The binder covered a mostly helical face of cyclic pyranopterin monophosphate synthase, where nonpolar side chains lay among lysines, flanked by a loop and a strand edge. All structures and outcomes here were computed, and none was measured.

Target sequence: MVNIGDKSSSPRRAIAQGRVLLHSADALALVQQAGRKKGDVLTVAKIAGVMGAKLTGQLIPLCHPIALDHVQVDLALNPSHQAVDIEAHTECTGKTGVEMEALTAVTLAGLTIIDMCKSVARNATLTDVRVTFKTGGKSGTYQESAE

Starting binder, a 94-residue minibinder: MSSSSSSNIKLDAKEVKAALKDILENKPGLTDKKKEVIKDTIQEVEDNALDDGYVPLHKVMDKIIQKYQDFIPEDVDFILFLEDVLLEYYDKNQ

A model of the two together, with the target as the first chain:
């Protein structure tokens, strides 16, 4: 367990990734479909991801609230895998890392995709949620390897 | 990963700008900050309009979400309202 009382305030950055497997051509079409009036799936999921990052301190009991300097949530449709790829970037200046905020952003964006597609994708699955990069602490930089 | 993309949703730029200007002029209860968001949305529509008169939804909404993420979560309904306004004017021929 890291003694947070000894940590200095420093720039902190994290990236997390995840994937929603839609398992449904109809759900893929819904995500792509023009003409819907109930919100664009990817835009609403991006908003939900920003909400998740900012609310992490209320959702994860041992995470303290963090005033994030920046949150970016990127979503990309992957038609060949019937999937949506999600990436979240979080930044702050503080005494703790921001990887949990990035993870929460990915998770809430993914749940929102599942919710909006649930009528046509009974088995949509949020998978591969993980930290892929973090930096700024005494332990230095972590980067997920390509192995 | 590249910037996020809505699939192929494009908006009629002229109609969307007209609707946003009408809201700016006529919607009661807009704070100065909400008026600023609407003005910037009009500007993003103008800046990202293609030669054929359409603007991709994600080009507008991604910028607004990034610039005004201080509205999230406390005023998120206003950001969703703006998206709803934009989606009234999607290109029906997509």
């Amino acid at each position: 367990m890291v003694n947070i009382g000894d940590k200095s305030s420093s720039p902190r950055r994290a990236i997390a990734q995840g994937r929603v497997l839609l398992h449904s051509a109809d759900a893929l079409a819904l995500v792509q479909q023009a003409g819907r009036k109930k919100g664009d799936v990817l835009t609403v999921a991006k908003i939900a991801g920003v909400m998740g990052a900012k609310l992490t301190g209320q959702l994860i009991p041992l995470c303290h609230p963090i005033a994030l300097d920046h949150v970016q949530v990127d979503l990309a449709l992957n038609p060949s895998h019937q999937a949506v790829d999600i990436e979240a970037h979080t930044e702050c200046t503080g005494k703790t890392g921001v990887e949990m905020e990035a993870l929460t952003a990915v998770t809430l964006a993914g749940l929102t995709i599942i919710d909006m597609c649930k009528s046509v994708a009974r088995n949509a699955t949020l998978t591969d949620v993980r930290v892929t990069f973090k930096t700024g602490g005494k332990s230095g930089t972590y980067q997920e390897s390509a192995e | 990963m590249s910037s996020s993309s809505s699939s192929n949703i494009k908006l009629d730029a002229k109609e969307v700008k007209a609707a946003l200007k009408d809201i700016l002029e006529n919607k009661p209860g807009l704070t100065d900050k909400k008026k600023e968001v609407i003005k910037d949305t009009i500007q993003e529509v103008e800046d990202n309009a293609l030669d054929d008169g359409y603007v991709p939804l994600h080009k507008v909404m991604d910028k607004i979400i990034q610039k005004y993420q201080d509205f999230i979560p406390e005023d998120v309904d206003f950001i969703l309202f703006l998206e709803d306004v934009l989606l009234e004017y999607y290109d029906k021929n997509q």

Each mutant was built on and compared with the reference, the best design up to that point.

## Mutant 1

M1A with I72E was predicted to destabilize the complex greatly. The binder shifted pose, losing the contacts of its Met1 with target Ala76, Asp85 and Glu87, and of its Ile72 with target Val50, Met51 and Lys54. A carboxylate probably suited the nonpolar Val50 and Met51 poorly, although neither mutation was tested alone.

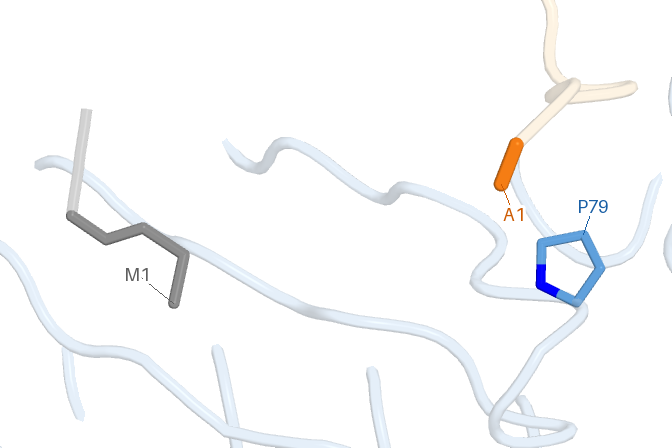
M1A near target Pro79, with the old binder overlaid on the new pose (old side chain gray, new orange, target blue). The close-ups each come from a single predicted structure, whose polar contacts are dashed; the description keeps to bonds found in a majority of the models.

## Mutant 2

L57H, Q69E, E83N and Y90V made binding less likely, by the model. Binder His57 and Glu69 gained hydrogen bonds to target Asp40 and His70, respectively, and Val90 reached target Gly35. However, binder Asn83 lost the bond to the target's Asp40 backbone, and Gln66 left target His70 and Gln72. These losses may have outweighed the gains.

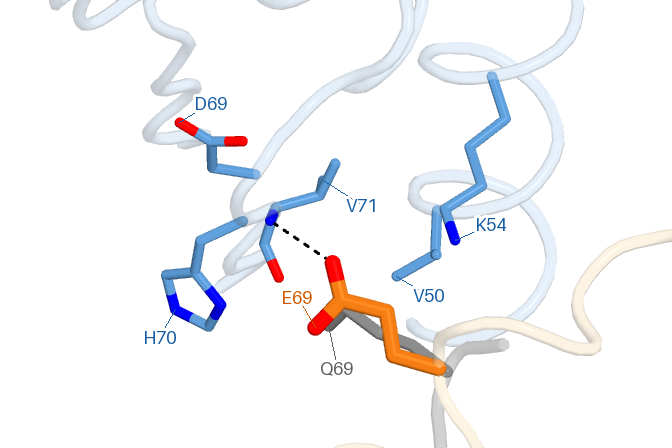
Q69E with target Val50, Lys54, Asp69, His70 and Val71.

## Mutant 3

P73V with E83N left predicted stability essentially unchanged. Binder Val73 kept proline's contacts with target Lys54 and Leu55 but not Met51, while Asn83 only grazed the surface. A new salt bridge from binder Asp70 to target Lys54 may have offset the losses.

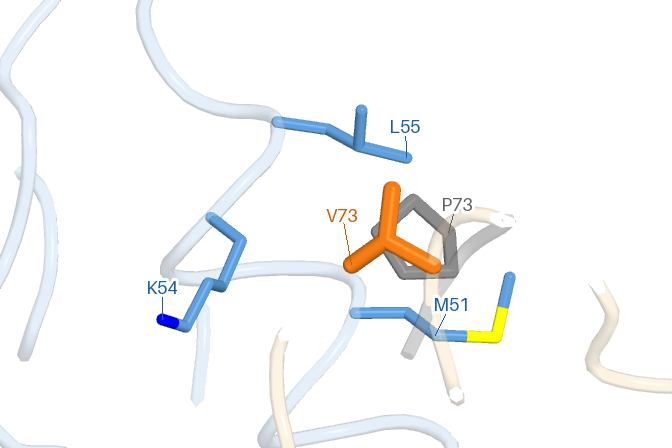
P73V with target Met51, Lys54 and Leu55.

## Mutant 4

The model rated P73A with I79L much less likely to bind. Binder Leu79 settled against target Ile47, but Ala73 retained only target Lys54, giving up Met51 and Leu55. Alanine may have been too small to cover this patch.

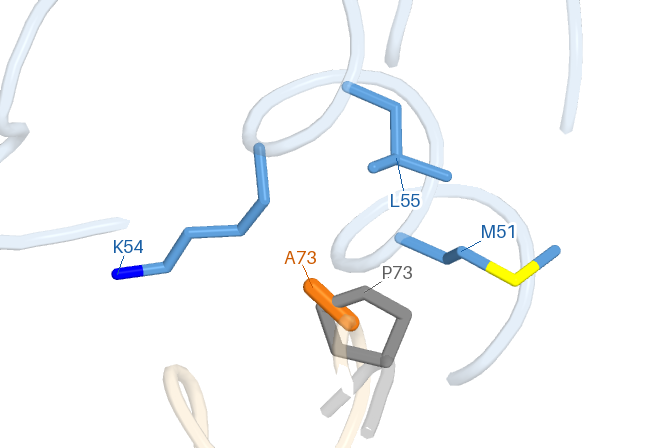
P73A with target Met51, Lys54 and Leu55.

## Mutant 5

A large predicted destabilization followed I72L with I79W. Binder Leu72 added target Ile47 to its nonpolar contacts, yet neighbouring Pro73 withdrew from target Met51 and Leu55. Despite its bulk, Trp79 scarcely met the target. Side-chain shape may have mattered more here than added nonpolar surface.

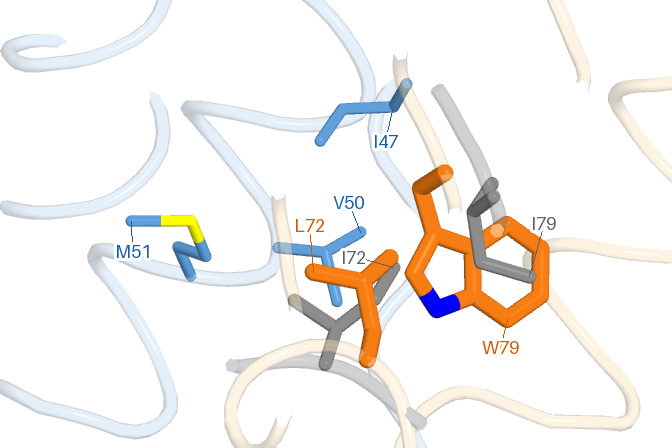
I72L and I79W with target Ile47, Val50 and Met51.

## Mutant 6

S5Q with Q69L was far less likely to bind, by the model, which could not place the binder reliably. Binder Ser5 had been marginal to the interface, whereas Gln69 had hydrogen-bonded to the backbone of target Val71. Leucine's side chain cannot make that bond, a plausible cause.

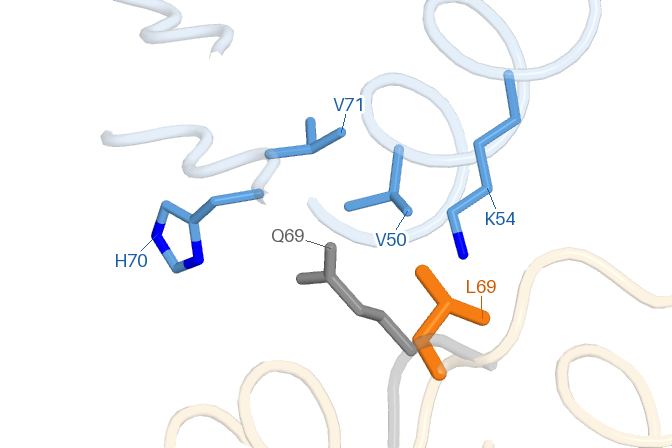
Q69L overlaid on the earlier pose, with target Val50, Lys54, His70 and Val71.

## Mutant 7

S5K with Q66D was predicted to stabilize the complex, and this mutant became the reference. Binder Lys5 only brushed target Leu75 and Ala76, while Asp66 kept the hydrogen bond to target His70 but left Gln72. Binder Leu80 met target Val44, and Asp70 paired with target Lys54. That salt bridge had also appeared in poorer mutants, so the contacts did not clearly explain the gain.

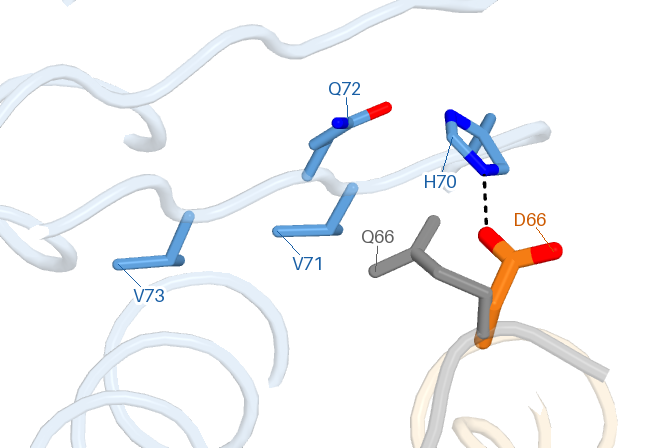
Q66D with target His70, Val71, Gln72 and Val73.

## Mutant 8

Together, S4I, L57H, P73V and Y90I raised the modelled likelihood of binding, and all were carried into a new reference. Where binder Ser4 had made no lasting contact, Ile4 lay against target Leu77 and Pro79 and bonded backbone to backbone with Leu77. Binder His57 added target Thr43, Val73 regained target Leu55, and Ile90 largely withdrew from target Ala34 and Gly35. Anchoring the binder's N-terminal loop plausibly helped, but no mutation could be credited alone.

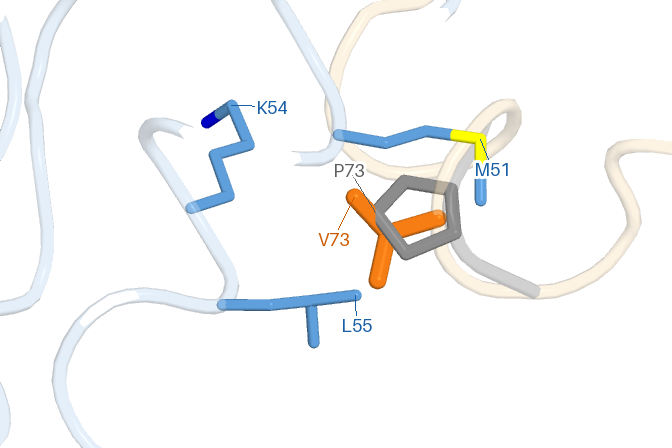
P73V with target Met51, Lys54 and Leu55.

## Mutant 9

S7N, Q69Y, D70E and L80W strongly destabilized the predicted complex. Binder Asn7 lost serine's hydrogen bond to target Asp40, Tyr69 lost the bond to the target's Val71 backbone, and Glu70 traded the salt bridge with target Lys54 for a backbone hydrogen bond. New contact between binder Trp80 and target Ile47 apparently could not compensate.

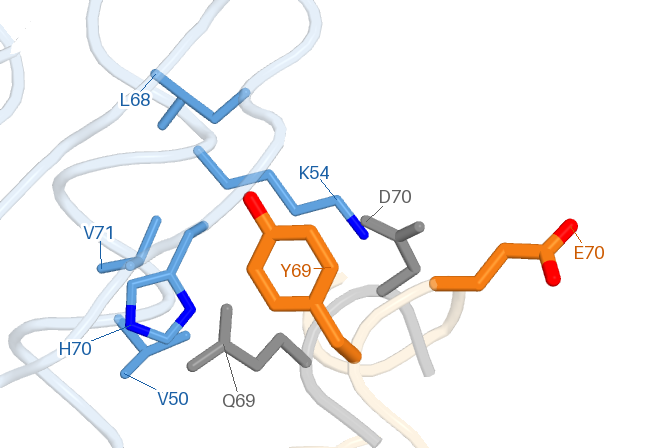
Q69Y and D70E with target Val50, Lys54, Leu68, His70 and Val71.

## Mutant 10

With D62T and V73D, binding became much less likely, by the model. Binder Thr62 gave up the salt bridge to target Lys46, although Asp66 took it over. Binder Asp73 paired with target Lys54 but left Leu55, and Ser7 released target Asp40. Charge pairing seemed a poor substitute for nonpolar contact at position 73.

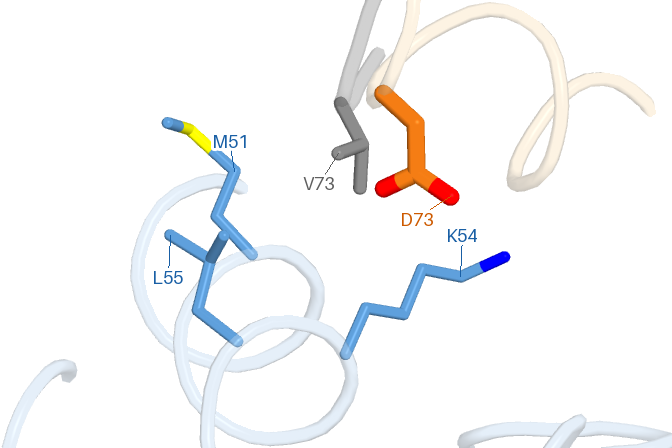
V73D with target Met51, Lys54 and Leu55.

## Mutant 11

I65V, D66G, Q69F and V73Y were predicted to be severely destabilizing, and no dependable binding geometry emerged. The mutations shortened the binder side chain lying against target Lys46 and Ile47, removed those bonded to target His70 and Val71, and added bulk at position 73. Any could have contributed.

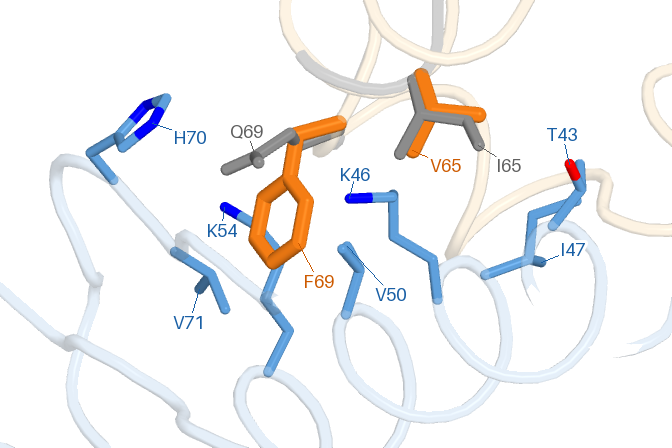
Q69F and I65V overlaid on the earlier pose, with target Thr43, Lys46, Ile47, Val50, Lys54, His70 and Val71.

## Mutant 12

S2L, D70E, L80V and E83F sharply lowered the modelled likelihood of binding and left the pose uncertain. Binder Ser2 and Leu80 had been peripheral. Likelier causes were lengthening binder Asp70, the partner of target Lys54, and replacing Glu83 with a ring unable to bond to the target's Asp40 backbone.

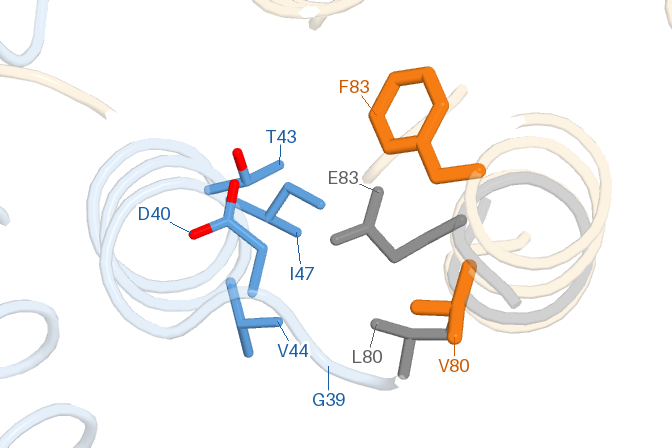
E83F and L80V with target Gly39, Asp40, Thr43, Val44 and Ile47.

## Mutant 13

S7D with M61K was predicted to destabilize the complex. Binder Lys61 gained a hydrogen bond to target Thr43, but Asp7 replaced serine's bond to target Asp40 with a nearby like charge. Binder Ile9 and His57 also left that aspartate, consistent with repulsion loosening the region.

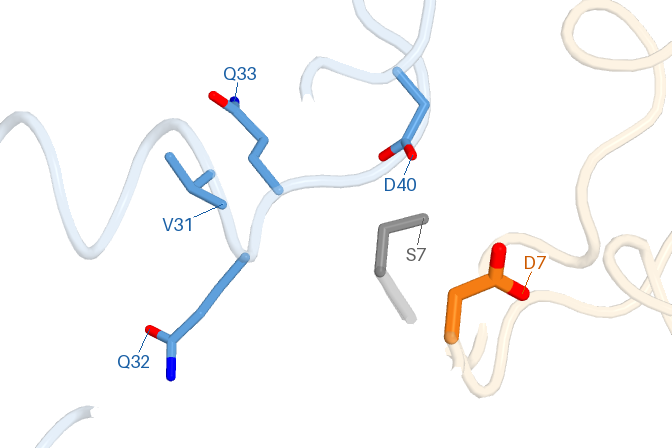
S7D with target Val31, Gln32, Gln33 and Asp40.

## Mutant 14

By the model, I4V with D70W was less likely to bind. Binder Val4 kept the backbone bond to target Leu77 but lost its nonpolar contacts with Leu77 and Pro79. Binder Trp70 rested against target Lys54 without a salt bridge. Either loss could have accounted for the decline.

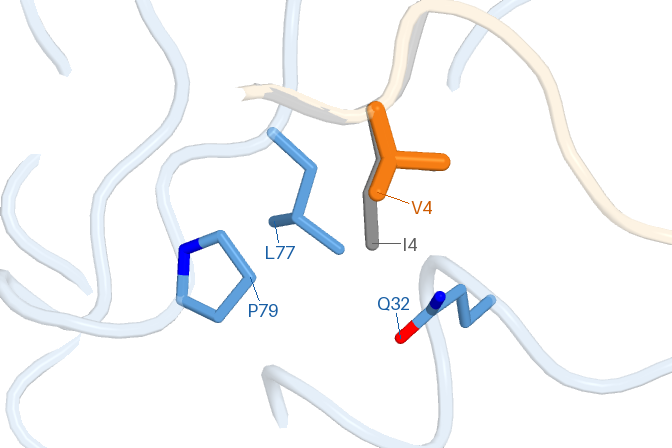
I4V with target Gln32, Leu77 and Pro79.

## Mutant 15

For I65Q with D70T, the predicted destabilization was large, and the binder's placement was unresolved. Binder position 65 became polar where it had met target Lys46 and Ile47, and position 70 lost the charge that paired with target Lys54. Both plausibly contributed.

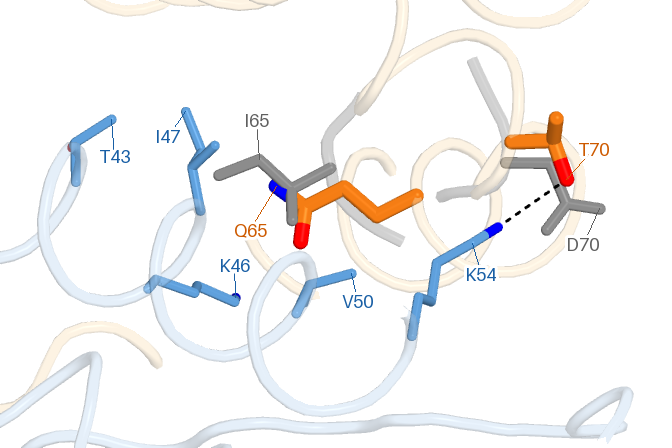
I65Q and D70T with target Thr43, Lys46, Ile47, Val50 and Lys54.

## The best design and the target's preferences

Mutant 8 was the best overall, carrying S4I, S5K, L57H, Q66D, P73V and Y90I. The model placed it confidently and rated it far more likely to bind than the starting design.

Final binder: MSSIKSSNIKLDAKEVKAALKDILENKPGLTDKKKEVIKDTIQEVEDNALDDGYVPHHKVMDKIIDKYQDFIVEDVDFILFLEDVLLEYIDKNQ

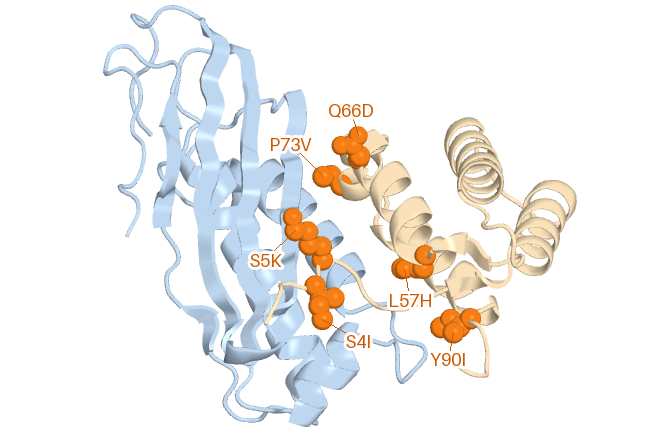
The final complex, with the target pale blue, the binder pale orange and mutated side chains as orange spheres.

Because mutations were always combined, preferences at single positions remained inferences. The predictions favored moderately sized nonpolar side chains along the target's helical face: binder Ile65 against target Ile47, Ile72 and Val76 against Met51, and Val73 against Lys54 and Leu55. They also favored binder Ile4 against target Leu77 and Pro79.

Around this core, the favored design paired binder Asp62, Asp70 and Glu88 with target Lys46, Lys54 and Lys37, respectively. Binder Ser7, Asp66 and Gln69 supplied hydrogen bonds to target Asp40, His70 and the Val71 backbone, and every mutant that replaced Gln69 or Asp70 fared worse. The predictions disfavored an acid at binder position 7, polar or charged side chains at 65, 72 and 73, alanine or tyrosine at 73, and leucine or aromatic rings at 69.